The starting design is an 82-residue helical minibinder that lays its second and third helices against a sigma factor-like helix-turn-helix DNA-binding protein from Clostridium baratii. Every structure and every effect on binding described here comes from computation, not experiment.

Target sequence: MDKDLLKKTEELLKNYNILLAEIKYLDDESELKEKKNLKLKLDIAIDSLEKNDRKVMKLRYLSDKKSTWKEISKEVNLSESCCRQTVKNRALKHICNIIYEKSFKFTS

Starting design: SLFDDVDEDELSPERRAAMEAAYAEAEAVYAVKLAEHGTMEGALKAMLNYFRRKYKDPDLLHLHLMQFVKFANEQIEIARQQ

Predicted structure:
């Protein structure tokens, strides 16, 4: 797995709520279509995660107020290090594969 | 690496101050844009375009857009409570 792609994948998740605001307020039709397509790809990738992995990633990256790893660990009943390292890395690899998969054809 | 467990949730005093300053800028810009546009939605739309044009450095842009989103969500919630 390309480390640069994993970093880009995490940045997409960190920017998710900015993406929502852009979709709501931008006027340019071409830029808006591009942003909506990106959101749809991200939503599909996140929804395809296993239940606990999906909950951890939604709490960490997608909520209006980002949860700390300690708060997340209590919510999903896993250790803090398991959430921060094991779950995060597995979920990022999963999302990265879907977003950057050569054969992924969402808007065919 | 032996240091892979760095706590990403700890905010430096400098980072916290930068976040607070960015939020304060969002408040100030909102007042101006609200006076110009007459509605909350018009003001928020103008604010998004303003910050995207003003901040060219990606890290600064991210900082200010995150604080803009926080501010905008709070204004939307206030409006819903009325």
């Amino acid at each position: 797995m390309d480390k640069d792609l994993l970093k880009k994948t995490e940045e997409l998740l960190k920017n998710y709520n900015i993406l929502l605001a852009e979709i709501k307020y931008l006027d340019d039709e071409s830029e808006l279509k591009e942003k909506k397509n990106l959101k749809l790809k991200l939503d599909i990738a996140i929804d395809s995660l296993e239940k606990n992995d999906r909950k951890v990633m939604k709490l960490r990256y997608l909520s209006d107020k980002k949860s700390t790893w300690k708060e997340i660990s209590k919510e999903v009943n896993l250790s803090e290090s398991c959430c921060r390292q094991t779950v995060k890395n597995r979920a990022l690899k999963h999302i990265c594969n879907i977003i950057y998969e050569k054969s992924f054809k969402f808007t065919s | 690496s032996l240091f892979d467990d760095v706590d990403e949730d700890e905010l430096s005093p400098e980072r916290r101050a930068a976040m607070e300053a960015a939020y304060a800028e969002a408040e100030a810009v909102y007042a101006v844009k609200l006076a110009e546009h007459g509605t909350m939605e018009g003001a928020l739309k103008a604010m998004l375009n303003y910050f995207r044009r003003k901040y060219k450095d990606p890290d600064l842009l991210h900082l200010h857009l995150m604080q803009f989103v926080k501010f905008a969500n709070e204004q939307i919630e206030i409006a819903r409570q009325q």

On the binder's second helix, Leu44 and Lys45 rest against target Tyr25, and Leu48 and Arg52 against target Leu26, with salt bridges to the target's Asp27 and Glu31. On the third helix, Leu65, Met66 and Val69 gather around target Ile18, flanked by hydrogen bonds from binder His62 and Asn73. An acidic loop near the binder's N-terminus reaches a basic patch, where its Glu8 pairs with target Arg60 and Lys88 and its Asp9 with the same arginine.

The first trial puts asparagine in place of Lys45 and tyrosine in place of His62. The lysine touches target Tyr25 and pairs with Asp27, while the histidine lies against target Lys14 and hydrogen-bonds to Asn15. The combination is predicted to be damaging, and the starting design stays. The variant cannot be placed reliably on the target. A lost salt bridge or an oversized ring could be responsible, but the two cannot be separated.

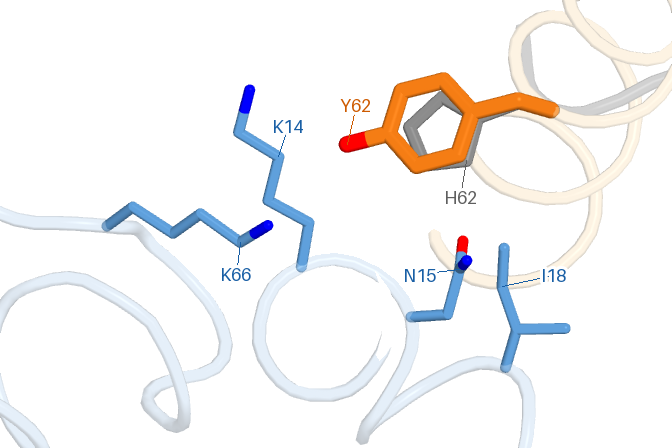
Tyrosine in place of His62 near target Lys14, Asn15 and Ile18, with the old side chain gray, the new one orange and target residues blue. Here and below, any dashes link polar atoms that lie close in one sampled model; the text counts only contacts that most of the models share.

The second trial puts phenylalanine in place of Leu44, which touches target Tyr25, and asparagine in place of His62, the neighbor of target Lys14 and Asn15. This variant comes out far ahead in the prediction and becomes the best design so far. Phe44 keeps the contact with the tyrosine, and binder Glu41 joins it there. Asn62 retains the hydrogen bond to Asn15 but no longer leans on Lys14. An aromatic ring plausibly offers tyrosine a broader surface than leucine does, and a compact amide can hydrogen-bond with less bulk, though neither mutation can be credited alone.

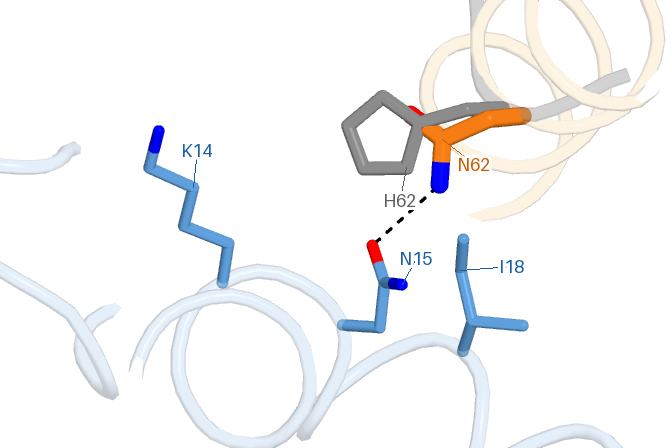
Asparagine in place of His62, with target Lys14, Asn15 and Ile18.

Next comes glutamine in place of Arg15, a residue of the binder's first helix with no lasting target contact. The predicted effect is positive, and the mutation is carried forward. The glutamine finds no steady partner either, so the contacts do not explain the gain.

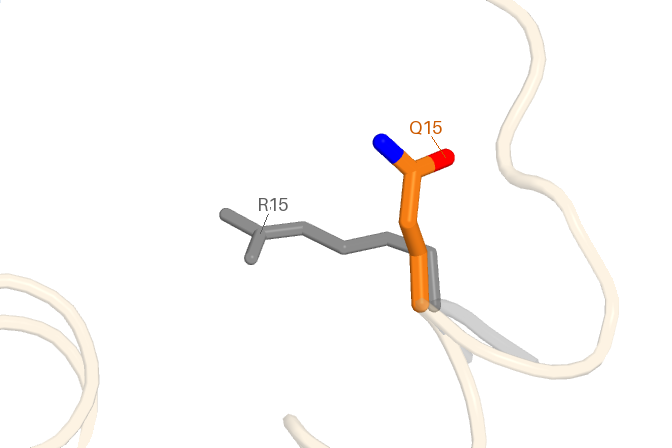
Glutamine in place of Arg15, with no target residue close enough to draw.

The fourth trial tests valine in place of Leu48, which now sits against target Tyr25 and Leu26. It is predicted to destabilize the complex severely and is dropped. No dependable binding arrangement emerges. Valine is shorter, branches next to the backbone and is less at home in a helix, so it probably fails to fill the space that leucine reaches.

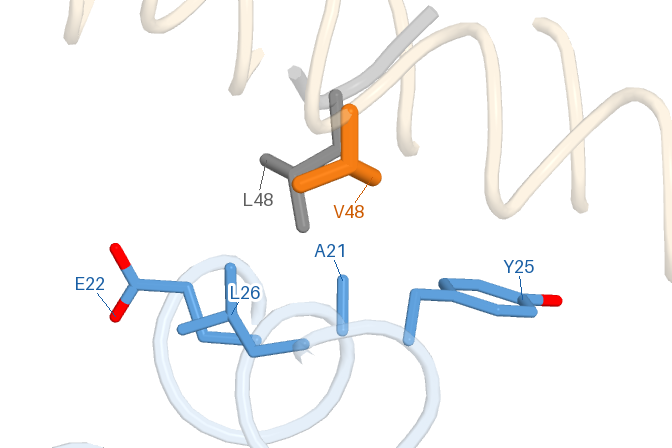
Valine in place of Leu48, with target Ala21, Glu22, Tyr25 and Leu26.

Aspartate in place of Glu20 shortens a side chain on the binder's first helix that does not engage the target. The mutation is predicted to be neutral and is not kept. Asp20 is equally uninvolved, and preserving the charge at such a site presumably changes little.

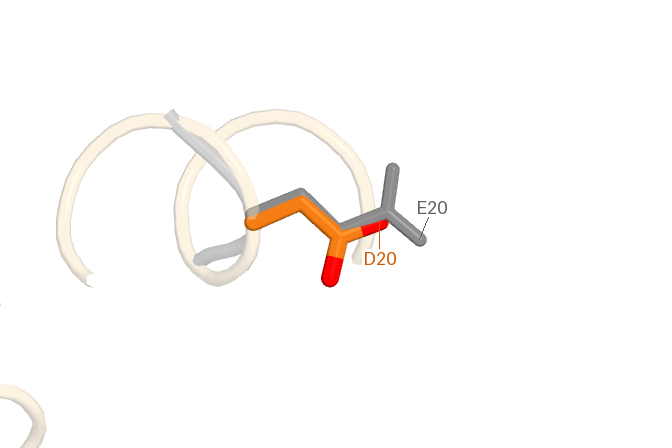
Aspartate in place of Glu20, with no target residue within drawing range.

The sixth trial puts valine in place of Phe44, the ring that lies against target Tyr25. The variant falls far behind in the prediction, so phenylalanine stays. Valine still touches the tyrosine, and binder Leu48 even gains a contact with target Glu22. Touching alone seems insufficient: a small branched side chain likely covers much less of the ring, and may also weaken the helix.

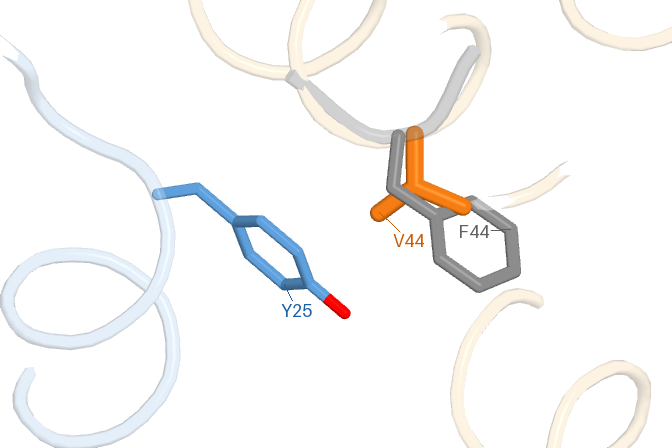
Valine in place of Phe44, beside target Tyr25.

Glutamine in place of Glu27 removes a charge from the binder's first helix, at a position without a steady target partner. This is predicted to be beneficial, and the variant becomes the best design so far. Gln27 makes no lasting contact, and the only new feature is that binder Asp9 lies near the similarly charged target Glu80. That does not account for an improvement.

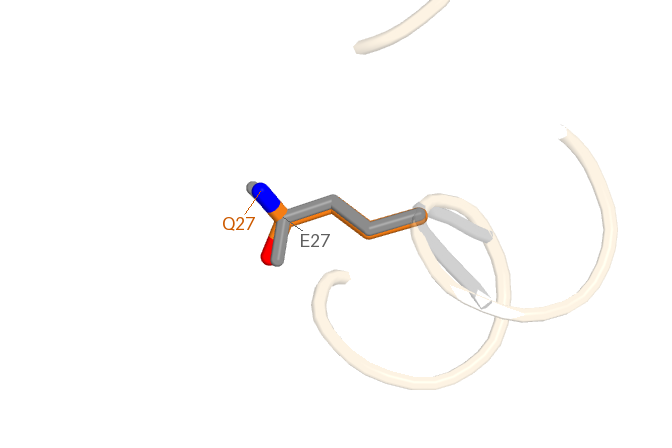
Glutamine in place of Glu27, with no target residue near enough to show.

The eighth trial places arginine in place of Lys70, on the binder's third helix, where the lysine has no consistent hold on the target. The exchange is predicted to be tolerated, without a clear gain, and lysine is retained. Arginine likewise stays unengaged. Elsewhere, binder Phe3 settles against target Leu6, Asn89 and Leu92, which shows that additional contacts need not improve a prediction.

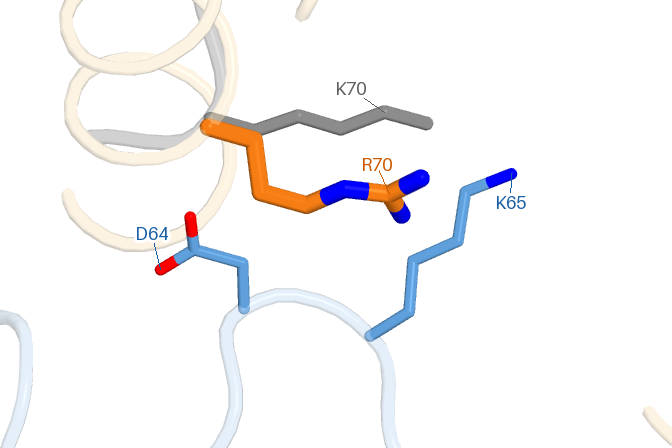
Arginine in place of Lys70, with target Asp64 and Lys65.

Glutamate in place of Leu2 adds an acid to the binder's N-terminal loop, where the leucine has no regular target contact. The predicted effect is negative, and the mutation is discarded. Glu2 only grazes target Lys3, and the binder shifts. In the best design so far it is binder Asp7 that pairs with target Arg60 and Lys88; here Glu8 takes over, as in the starting design. This change of register may be the cost.

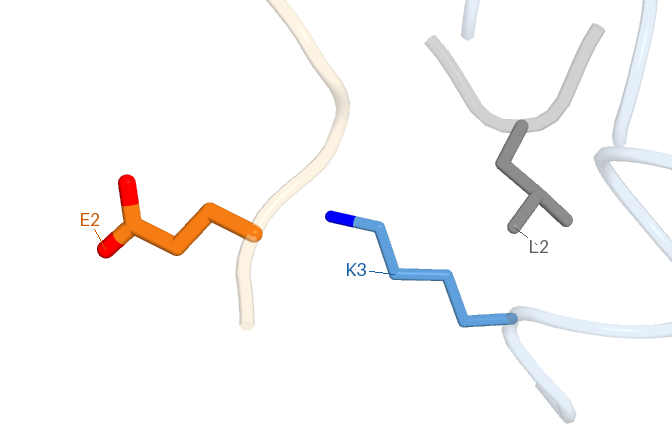
Glutamate in place of Leu2 near target Lys3, with the old binder overlaid on the new pose.

The tenth trial puts asparagine in place of Asp7. Besides its salt bridges to target Arg60 and Lys88, this aspartate rests against and hydrogen-bonds to target Trp69, and lies near the like charge of target Glu10. The mutation is predicted to be strongly deleterious and is rejected. Asn7 merely brushes target Trp69 and Glu80, while binder Glu8 pairs with target Lys14 and Arg60. Since asparagine has nearly the shape of aspartate, the missing charge is the likely cause.

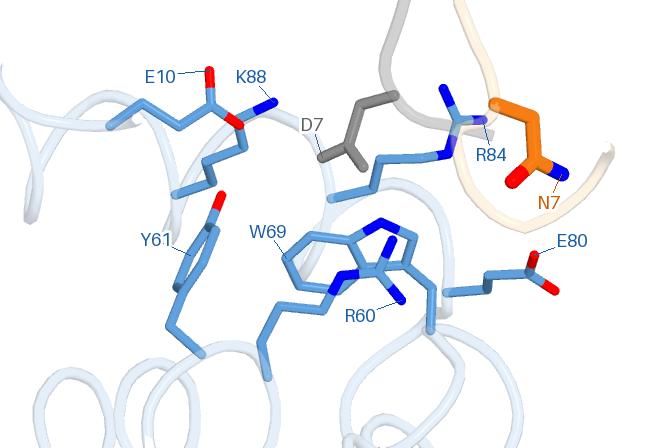
Asparagine in place of Asp7, with target residues including Glu10, Arg60, Trp69 and Lys88.

Valine in place of Asp7 makes this partner of target Arg60, Trp69 and Lys88 nonpolar. The variant comes out far behind the best design so far in the prediction. Val7 holds no steady contact, and binder Glu41 leaves target Tyr25. A hydrocarbon can supply neither salt bridges nor a side-chain hydrogen bond, and the tryptophan apparently offers it no compensating foothold.

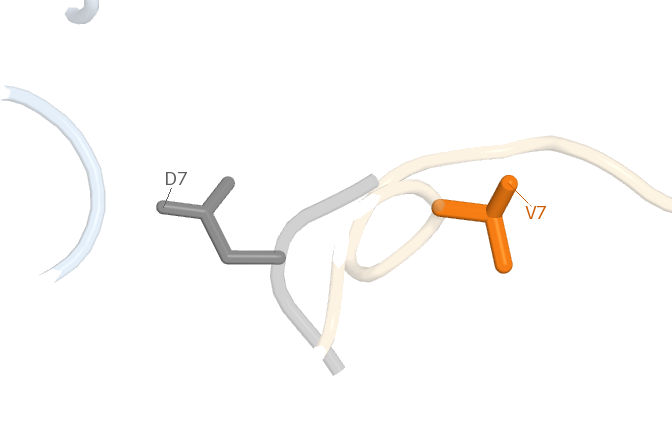
Valine in place of Asp7, with the old binder overlaid on the new pose and no target residue in range.

Glutamate in place of Asp7 lengthens the acid that meets target Arg60, Trp69 and Lys88. It is predicted to be damaging, though less so than asparagine or valine, and aspartate stays. Glu7 forms salt bridges with target Lys14 and Lys88, but has only a backbone hydrogen bond to Arg60 and loses Trp69. Binder Glu41 also parts from target Tyr25. The charge seems to preserve some of the interaction, while the extra methylene spoils the fit.

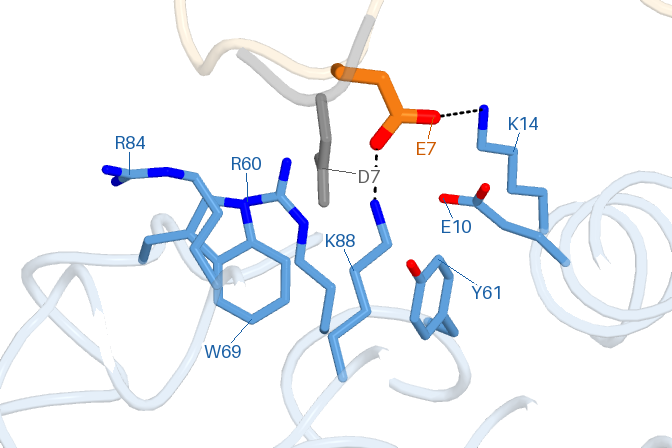
Glutamate in place of Asp7, with target residues including Lys14, Arg60, Trp69 and Lys88.

The thirteenth trial combines leucine in place of Asp4 with serine in place of Asp9. Asp4 has no steady partner, whereas Asp9 pairs with target Arg60, touches Thr68 and hydrogen-bonds to the backbone of Trp69. Together they are predicted to destabilize the complex greatly, and neither is kept. Neither new residue engages the target, and the binder shifts. Its Asp5 moves onto target Arg60, Trp69 and Lys88, and its Asp7 loses the bridge to that lysine. Removal of the Asp9 anchor is a reasonable explanation, although the leucine may contribute.

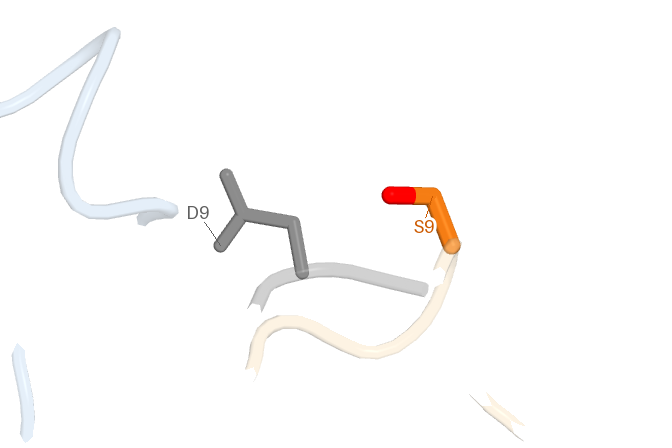
Serine in place of Asp9, with the old binder overlaid on the new pose and no target residue close enough to draw.

Another pairing puts glutamate in place of both Leu2, which has no lasting contact, and Leu48, which rests on target Tyr25 and Leu26. The predicted effect is strongly negative, and both leucines remain. The variant's position on the target is uncertain. Pressing a carboxylate against a nonpolar patch should be costly, and the Leu2 mutation alone did less harm, which suggests that the change at binder position 48 adds to the damage.

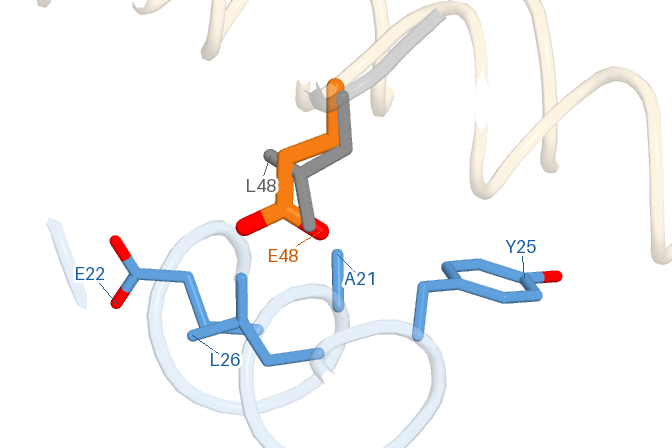
Glutamate in place of Leu48, with the variant laid onto the earlier design's pose beside target Ala21, Glu22, Tyr25 and Leu26.

Glutamine in place of Asp7 brings a longer, neutral amide to the site formed by target Arg60, Trp69 and Lys88. It is predicted to be highly deleterious and is set aside. Gln7 keeps none of the aspartate's contacts. Glutamate, of similar length, fared less badly, again pointing to charge as the first requirement here.

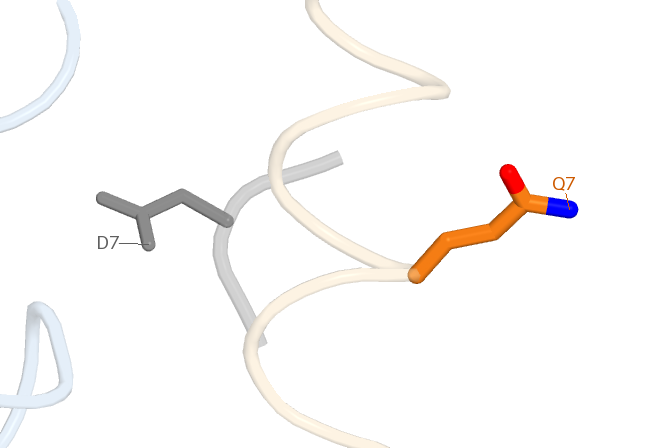
Glutamine in place of Asp7, with the old binder overlaid on the new pose and no target residue near enough to show.

The sixteenth trial puts glutamate in place of Lys45, which in the best design so far lies against target Tyr25. The reversal of charge is predicted to be severely damaging, and lysine stays. Glu45 still touches the tyrosine but sits close to the acidic target Asp27. In the binder's loop, Asp7 loses its salt bridges and Glu8 pairs with target Arg60. Repulsion from Asp27 is a likely cause, and the setback of the first trial, which also removed this lysine, is compatible with a preference for positive charge.

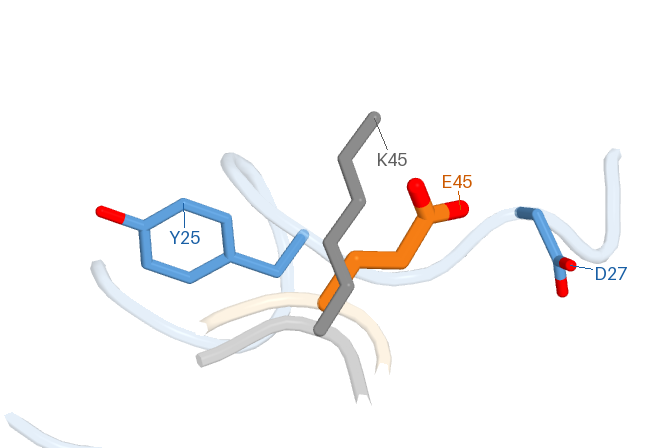
Glutamate in place of Lys45, with target Tyr25 and Asp27.

The best design overall is that of the seventh trial, with glutamine in place of both Arg15 and Glu27, phenylalanine in place of Leu44 and asparagine in place of His62. It comes out far ahead of the starting design in the prediction, and its interface is modelled with confidence.

Final design: SLFDDVDEDELSPEQRAAMEAAYAEAQAVYAVKLAEHGTMEGAFKAMLNYFRRKYKDPDLLNLHLMQFVKFANEQIEIARQQ

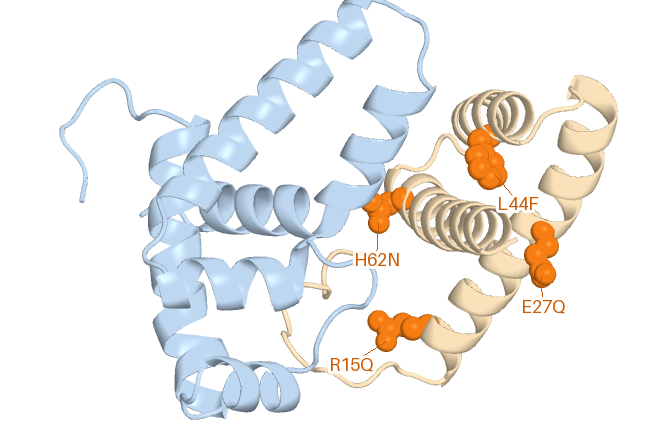
The final complex, with the target pale blue, the binder pale orange and the side chains that differ from the start as orange spheres.

Against this target, the predictions favor generous nonpolar cover for its Tyr25 and Leu26, supplied by binder Phe44 and Leu48. Valine at either position is disfavored, as, apparently, is an acid at 48. Positive charge suits the acidic rim of this patch: binder Arg52 pairs with target Glu22 and Glu31, and lysine is much preferred to glutamate at binder position 45. On the third helix, Leu65, Met66 and Val69 cover target Ile18, though they were never varied, and Asn62 hydrogen-bonds to target Asn15, with a benefit seen only alongside Phe44.

At the target's Arg60, Trp69 and Lys88, the predictions favor an acidic loop with aspartate at binder position 7 and probably at 9. Position 7 calls for both negative charge and a short reach, and mutations that hand its partners to a neighboring acid are best avoided. Away from the interface, glutamine is favored at binder positions 15 and 27, for reasons the contacts do not reveal.